# A nanobody against a helical BSD domain-containing protein

The target is a BSD domain-containing protein from Candidatus Campbellbacteria, or possibly one domain of it: MKKQMTEIKIKNFLDDIKISHDAKDFWTRIAGKLSPEEIEAFIILKKENPQDLVRAIEILMRREKALLGKDTKTLKEIFEEEKNMFKDLI

The starting binder is a nanobody (VHH): QVQLQESGGGLVQAGGSLRLSCAASGHIEYITAIGWFRQAPGKEREFVGAIRWLFHFTSYADSVKDRFTISRDNAKNTVYLEMNNLKPEDTAVYYCAASLGIGFGVRDSDLYDYWGQGTQVTVSS

This is the structural model for those sequences.
């Protein structure tokens, strides 16, 4: 079914993308936690604009670091970046 | 610390529409997702839908898909649940909830750190 095929593809999702080893490790940690709708959105993003996929993953990594460090300034910056970056997506 | 306030609930006849609002205040820079949940008397709280800040991802329970729409007003820090073609089985207290973490698994109530007080929606036949 669609879910099973999506889960299989998600394991290798970044193999053909030029992105850091840290980003691939991050993806491995979070991919199993994504909802089907979140998985589909990442698939669409990769098809439409792989550079936007890279930026999205890097934003998520940066957010995780800021949350762990309780870096309020960085969290506010990321919040504004997300509002502007994807407001017209789809 | 985040505070959430639902509004827009009420009594509506089957086939009708309502729009619920979830206004967020406080340290809103930490919010990664807003979810909507509902609980009917004698039943467990169930997922209705959610929107994630990154990409404005929306997810919906199968029972409400194509009838309910979640949207976000960034300027007002408010999330809306537009409910169309309402059915008696949609009768419940509706809660909005906010996740302050990494924001994955939006269907899971354990993702959400802050919850509103709820607003009653009653759909008469």
């Amino acid at each position: 079914m669609k879910k099973q095929m999506t889960e299989i593809k998600i394991k290798n999702f970044l193999d053909d993308i030029k992105i850091s080893h840290d980003a691939k490790d991050f993806w491995t940690r979070i991919a199993g936690k994504l909802s089907p709708e979140e998985i589909e959105a990442f698939i669409i993003l990769k098809k439409e604009n792989p550079q936007d996929l890279v930026r999205a993953i890097e934003i998520l990594m940066r957010r995780e670091k800021a949350l762990l460090g309780k870096d309020t300034k960085t969290l506010k910056e990321i919040f504004e970046e997300e509002k502007n970056m994807f407001k017209d997506l789809i | 610390q985040v505070q959430l306030q639902e509004s827009g609930g009420g009594l509506v006849q089957a086939g009708g529409s309502l729009r619920l609002s979830c206004a967020a205040s406080g340290h809103i820079e930490y919010i990664t997702a807003i979810g909507w949940f509902r609980q009917a008397p004698g039943k467990e709280r169930e997922f209705v839908g959610a929107i994630r800040w990154l990409f404005h991802f929306t997810s919906y329970a199968d029972s409400v898909k194509d009838r309910f729409t979640i949207s976000r007003d960034n300027a007002k820090n408010t999330v809306y649940l537009e409910m169309n073609n309402l059915k008696p089985e949609d009768t419940a207290v509706y809660y909005c909830a906010a996740s302050l973490g990494i924001g994955f698994g939006v269907r899971d109530s354990d993702l959400y750190d802050y919850w509103g007080q709820g607003t009653q929606v009653t759909v008469s036949s």

Numbering runs sequentially along each chain and follows no antibody scheme. All structures and effects on binding come from a prediction model, so they are presumably sensible estimates, but none has been measured.

## The site

The site is mostly helical, with a hydrophobic patch that includes target A41, F42, A56, I59, L60 and F86. In the starting design, CDR2 covers this patch with L54, F55 and F57, while binder W53 rests on target F79. The CDR1 backbone hydrogen-bonds to target R63. Binder R52 and R107 form salt bridges with target E38 and E37, respectively, and F104 of CDR3 lies against target I30, L34 and L60.

Each mutant is made from the best design so far, called the baseline, and compared with it.

## G105T and V106A

With G105T and V106A in CDR3, predicted affinity is about the same, and the baseline stays. The original residues only graze the target, around K33 and E38. T105 still brushes target K33 and A106 makes no lasting contact, which suggests little depends on these small changes.

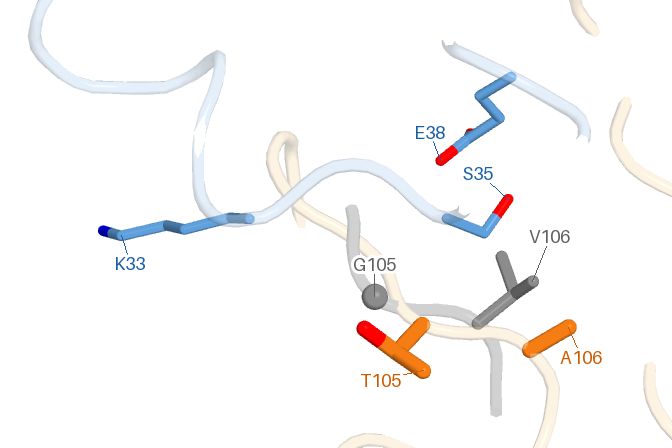
G105T and V106A near target K33, S35 and E38, with old side chains in gray, new ones in orange and target residues in blue. The close-ups each come from a single predicted structure, whose polar contacts are dashed; the text counts only contacts that most of the models share.

## H56D and G101L

Pairing H56D in CDR2 with G101L in CDR3 leaves the design about as likely to bind, by the model, and neither is kept. Binder H56 lies against target F86, and G101 skims target R63 and L67. The mutant cannot be placed reliably, so contacts cannot explain the result.

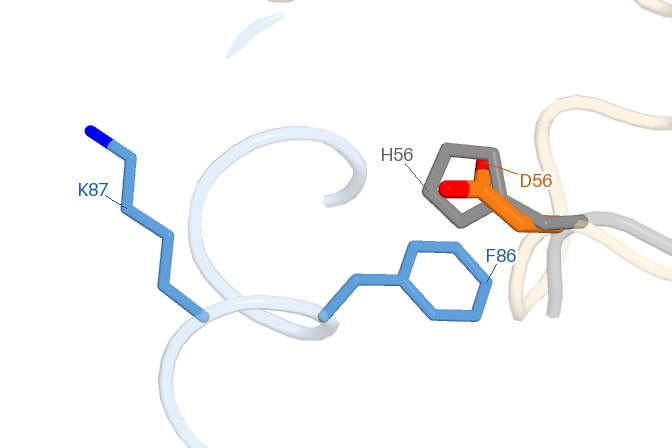
H56D beside target F86 and K87.

## I28V and G101D

I28V in CDR1 and G101D in CDR3 make no appreciable difference to predicted affinity and are set aside. Valine, one carbon smaller, preserves isoleucine's contact with target F79. Aspartate finds no stable partner, although the glycine it replaces lies near positively charged target R63.

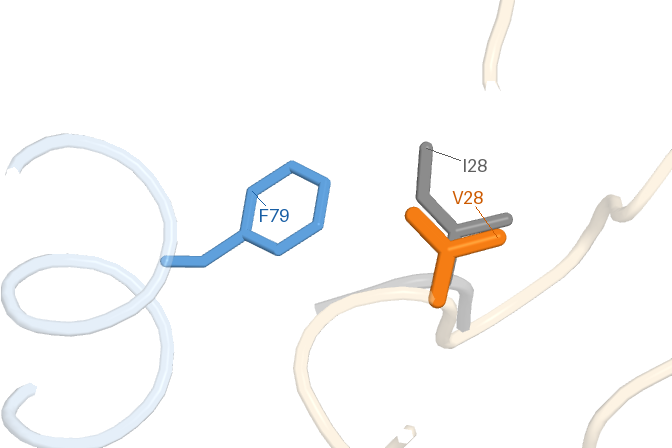
I28V beside target F79.

## T32S and G103V

The mutant with T32S in CDR1 and G103V in CDR3 is more likely to bind, by the model, and becomes the baseline. Serine touches target R63 more lightly than threonine does, and valine gives up glycine's glancing contact with target E38 without a firm replacement. These contacts do not explain the gain, and neither substitution can be credited alone.

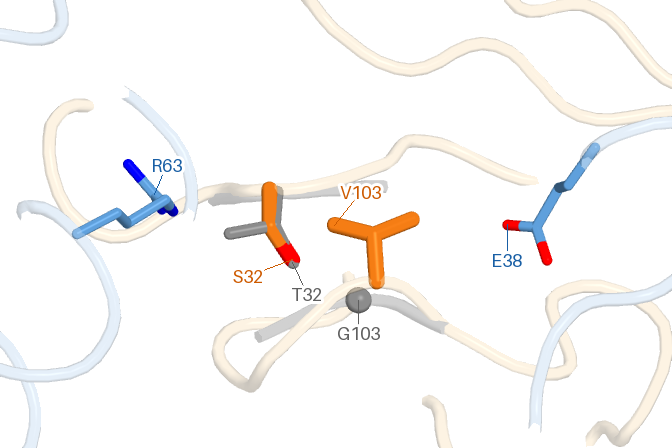
T32S and G103V with target E38 and R63.

## L100V and F104S

Predicted affinity is much higher with L100V and F104S in CDR3, and both are carried forward. Before the change, F104 lies against target I30, K33 and L34, whereas serine merely brushes K33. V100 loses leucine's faint contact with target R63 and L67.

The new contacts arise elsewhere. Binder S59 hydrogen-bonds to target S35, the backbone of framework Y60 bonds to target E37, and binder F55 reaches target L60. In exchange, binder E29 loses its backbone bond to target R63, and CDR2 sheds some packing at target L45 and A56. A less bulky CDR3 may let the nanobody settle differently, though the two substitutions' shares are unknown.

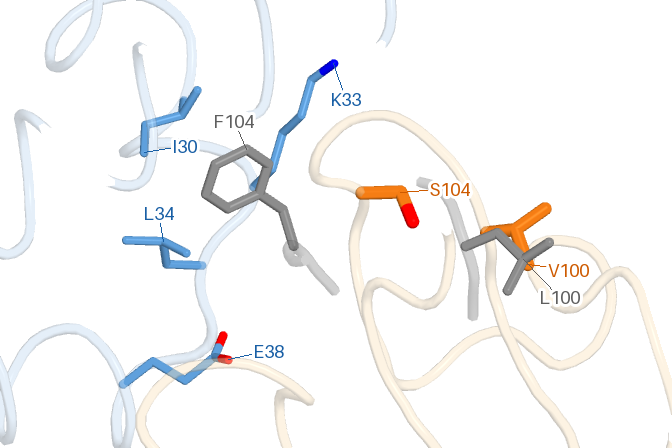
F104S and L100V with target I30, K33, L34 and E38.

## Y30R and S104N

Y30R in CDR1 and S104N in CDR3 leave predicted affinity essentially level, so the baseline holds. Arginine retains the backbone bond to target R63 but loses tyrosine's packing against target L67 and L75 and its hydrogen bond to T72. N104, like serine, grazes target K33. A new hydrogen bond from binder H56 to target E82 may offset the losses.

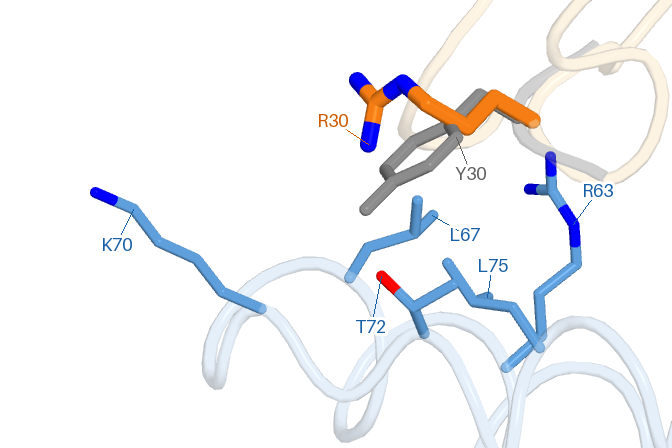
Y30R among target R63, L67, T72 and L75.

## W53V and S59Q

With W53V and S59Q in CDR2, the model finds binding far less likely, and the pair is dropped. Valine lacks the broad ring that covers target F79 and only skims target E82. Glutamine loses serine's hydrogen bond to target S35. The backbone bonds from binder Y60 to target E37 and binder G101 to target R63 also disappear. Lost packing and disturbed polar geometry could both contribute.

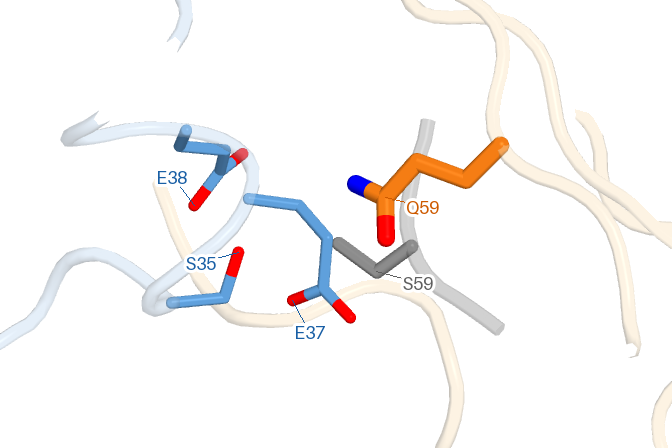
S59Q near target S35, E37 and E38.

## S32R and S59G

S32R in CDR1 with S59G in CDR2 gives much lower predicted affinity and is discarded. The model yields no dependable arrangement for this complex, so any explanation is tentative. Glycine removes the hydroxyl that can bond to target S35, and arginine brings a large positive side chain to a position beside target R63.

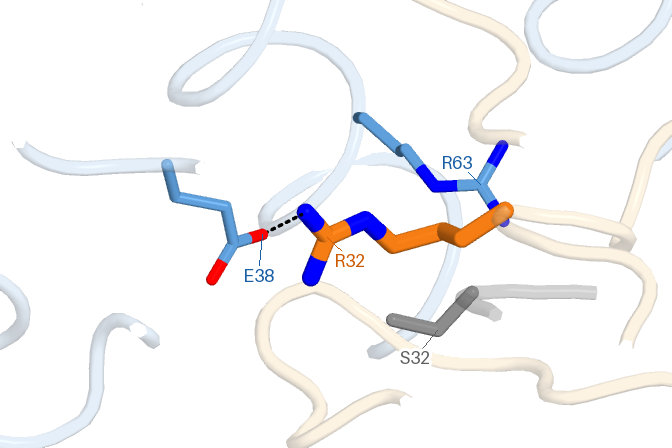
S32R with target E38 and R63.

## R52G and F55Y

The CDR2 substitutions R52G and F55Y lower predicted affinity sharply, leaving the baseline in place. Glycine abolishes the salt bridge and packing with target E38. Tyrosine hydrogen-bonds to that glutamate, meets target F42 and keeps L60 and F86, but loses phenylalanine's contact with target A56 and backbone bond to E82.

Binder S59 and Y60 lose their hydrogen bonds too, and new CDR1 and CDR3 contacts do not compensate. A neutral hydroxyl is plausibly a poor replacement for arginine as the partner of target E38.

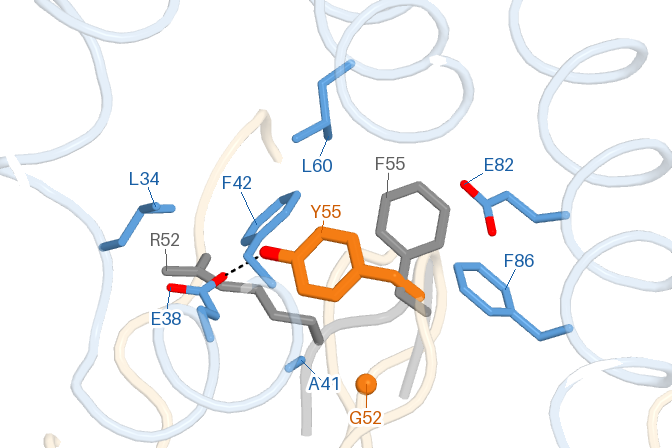
F55Y and R52G among target E38, F42, L60, E82 and F86.

## F57W and G101N

Carrying F57W in CDR2 and G101N in CDR3, this mutant is less likely to bind, by the model, and is not retained. Tryptophan covers the same target E38, A41 and F42 as phenylalanine. Asparagine loses glycine's backbone bond to target R63, and binder Y60 loses its bond to target E37. Those losses may outweigh the additions, which include binder I102 settling against target F26 and R63.

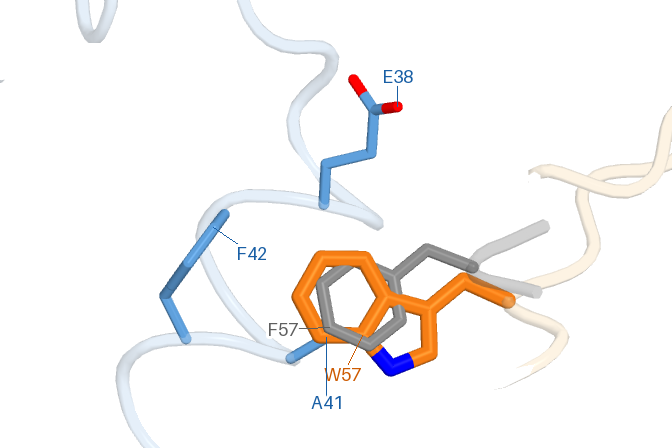
F57W beside target E38, A41 and F42.

## L54I and V103I

Predicted affinity hardly moves with L54I in CDR2 and V103I in CDR3, and the baseline is unchanged. I54 keeps leucine's contact with target E82 but loses I78. I103 rests on target L60, where valine only skims K33 and L34. One hydrophobic contact may simply balance another.

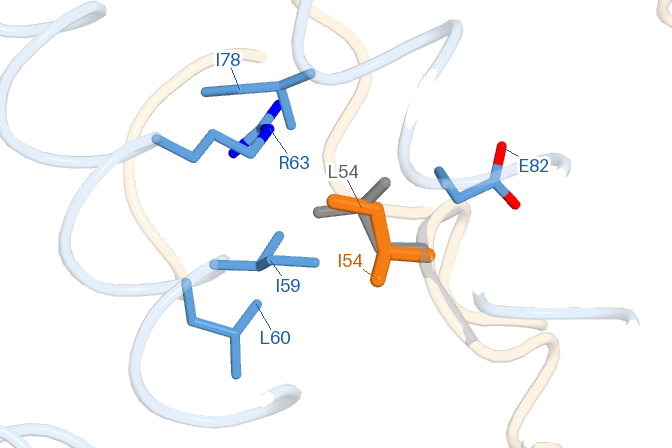
L54I among target I59, L60, R63, I78 and E82.

## T58K and R107Y

T58K in CDR2 and R107Y in CDR3 reduce predicted affinity, so neither stays. Lysine, like threonine, remains marginal to the interface. Tyrosine leans on target S35 but cannot reproduce arginine's salt bridge with target E37, which also loses its bond to the binder Y60 backbone. Depriving this glutamate of its partners is a likely cost.

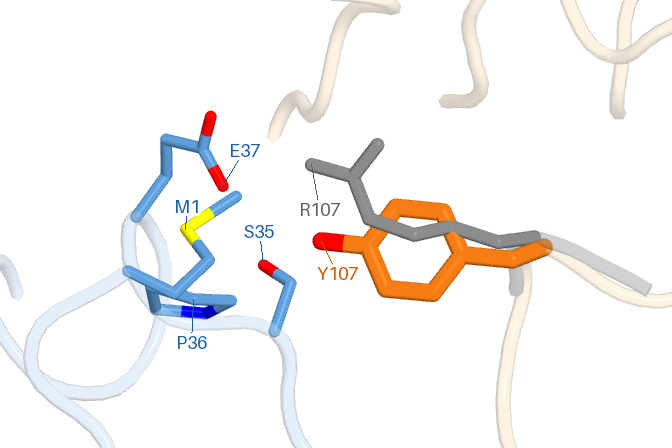
R107Y near target S35, P36 and E37.

## S32P and G105L

By the model, S32P in CDR1 and G105L in CDR3 make binding much less likely, and both are rejected. Proline grazes target R63 as serine does. Leucine presses against target E38, whereas glycine only brushes K33. Binder L54 gains packing, but S59 and Y60 lose their hydrogen bonds and F55 leaves target L60. Added bulk in CDR3 or proline's backbone constraint may shift the whole nanobody.

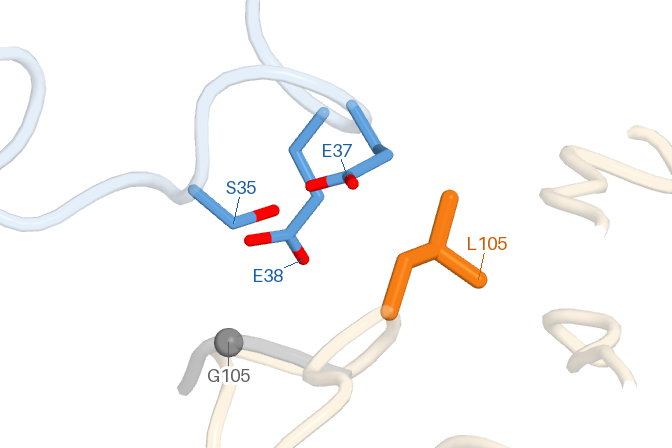
G105L near target S35, E37 and E38, with the old binder laid onto the new pose.

## F55L and H56G

Combining F55L and H56G in CDR2 raises predicted affinity, and this mutant is the new baseline. Leucine preserves phenylalanine's contacts with target A56, L60 and F86 and its backbone bond to E82, and adds target F42. Glycine, like histidine, has only fleeting contact with target E82, while binder L54 gains target R63. A branched aliphatic side chain may fit the patch better, or glycine may ease the turn of the loop; the pair does not separate these effects.

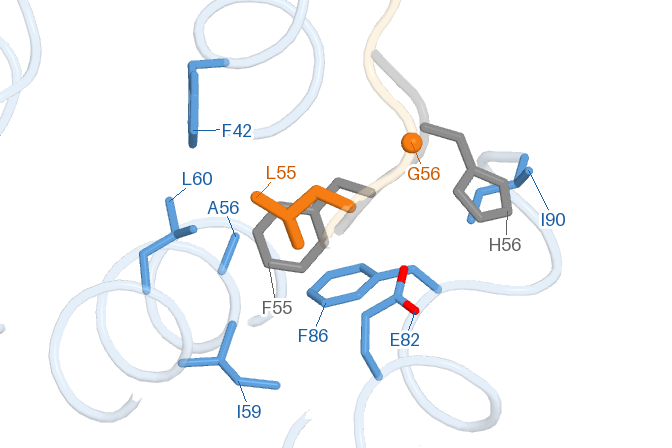
F55L and H56G among target F42, A56, L60, E82 and F86.

## F57V and R107G

Predicted affinity is far lower with F57V in CDR2 and R107G in CDR3, and the baseline stands. Valine lies against acidic target E37 and E38 instead of the nonpolar A41 and F42 that phenylalanine covers. Glycine removes the salt bridge to target E37, and binder L54 comes away from target R63, I78 and E82. The damage probably involves both packing and charge pairing.

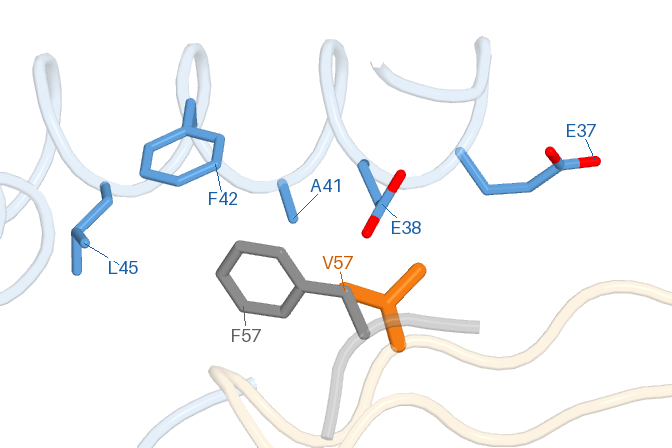
F57V with target E37, E38, A41 and F42.

## L54P and G56R

The CDR2 mutant with L54P and G56R is less likely to bind, by the model, and goes no further. Proline keeps target R63 and E82 but trades I59 and I78 for L60. Arginine forms a salt bridge with target E82, which glycine hardly meets, while binder L55 loses its backbone bond to that residue. The new charge pair apparently does not repay the altered fit of the loop.

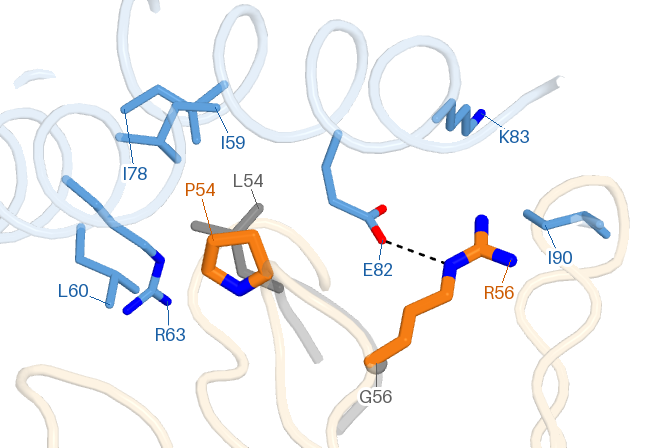
L54P and G56R among target I59, L60, R63, I78 and E82.

## I31W and S32E

Introducing I31W and S32E into CDR1 lowers predicted affinity, and neither is adopted. Tryptophan preserves the backbone bond to target R63, and glutamate turns serine's light touch on R63 into a salt bridge. Binder I102 also gains target E64 and L68. The contacts do not account for the decline, although accommodating a large ring or stripping water from a charge could be costly.

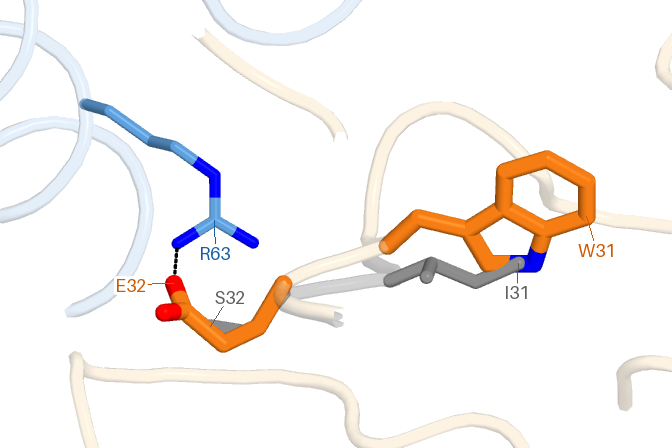
I31W and S32E beside target R63.

## G56T and S104P

G56T in CDR2 and S104P in CDR3 leave the design far less likely to bind, by the model, and are dropped. Both positions remain peripheral, with 56 near target E82 and 104 near target K33. Some packing is gained elsewhere, but binder G101 loses its backbone bond to target R63. Since both substitutions restrict the backbone, loop shape is a plausible cause.

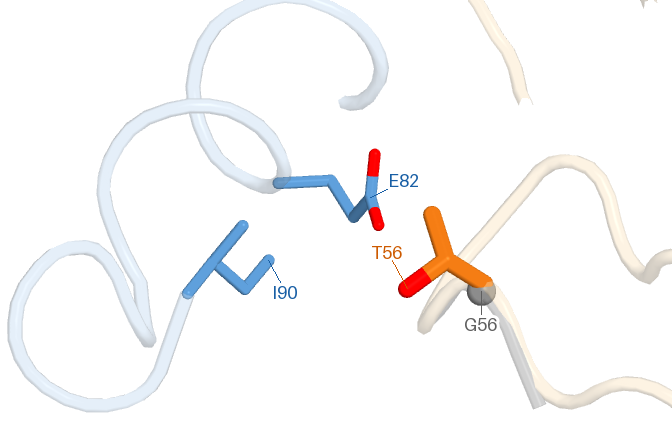
G56T near target E82 and I90.

## L54T and F57G

With L54T and F57G in CDR2, predicted affinity falls steeply, and the baseline is retained. Threonine hydrogen-bonds to target E82 and meets L60, but gives up leucine's contacts with target I59, R63 and I78. Glycine has no ring to lay over target A41 and F42. Target E82 also loses its bond to the binder L55 backbone and its salt bridge with framework R72. The loss of hydrophobic surface probably contributes.

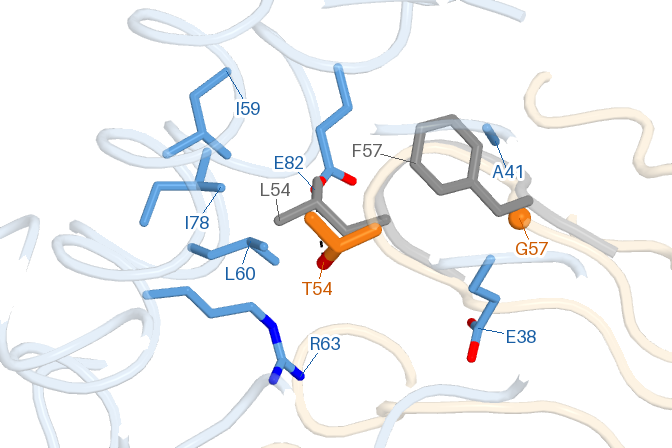
L54T and F57G with target A41, I59, L60, R63, I78 and E82.

## The final design

The best design overall carries T32S, F55L, H56G, L100V, G103V and F104S: QVQLQESGGGLVQAGGSLRLSCAASGHIEYISAIGWFRQAPGKEREFVGAIRWLLGFTSYADSVKDRFTISRDNAKNTVYLEMNNLKPEDTAVYYCAASVGIVSGVRDSDLYDYWGQGTQVTVSS

Its predicted affinity is much higher than that of the starting nanobody, and its interface is modelled with confidence.

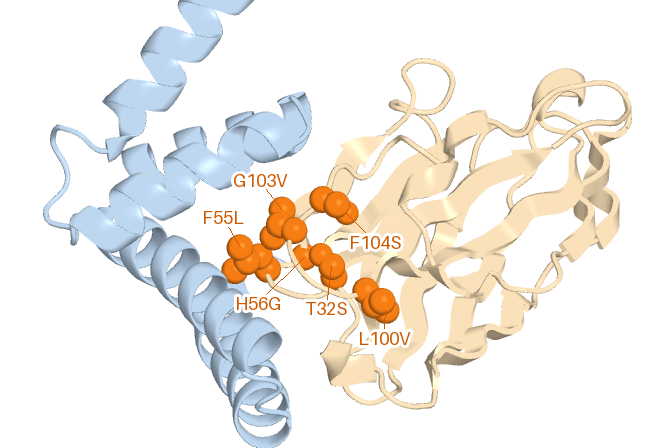
The final complex, with the target in pale blue, the binder in pale orange and side chains that differ from the start as orange spheres.

## What this target wants from a binder

The predictions favor an interface centered on hydrophobic CDR2 side chains. Binder W53 covers target F79, L54 lies against target I59 and I78, L55 sits among target F42, A56, L60 and F86, and F57 covers target A41 and F42. This suggests aromatic rings at 53 and 57 and leucine-sized aliphatic groups at 54 and 55. Because substitutions come in pairs, each single-position preference is an inference.

Around this center, the model favors arginines at binder 52 and 107, facing target E38 and E37, and a small hydroxyl at 59 for target S35. Backbone hydrogen bonds also appear important: binder Y60 to target E37, binder L55 to target E82, and binder G101 to target R63. Every mutant that loses one of these has lower predicted affinity. Binder Y30 and I31 likewise hold target R63 through their backbones.

At the margins, the predictions favor small residues: serine at binder 32 and 104, and glycine at 56, 101 and 105. Some replacements there are tolerated, including asparagine at 104 and threonine at 105. The model disfavors mutants that strip away the rings at 53 or 57, remove the arginine at 52 or 107, or put proline at 32, 54 or 104. Added contacts alone are a poor guide, since the mutants with new salt bridges at 32 and 56 are both predicted to bind less well, while the largest predicted gain comes with two smaller side chains in CDR3.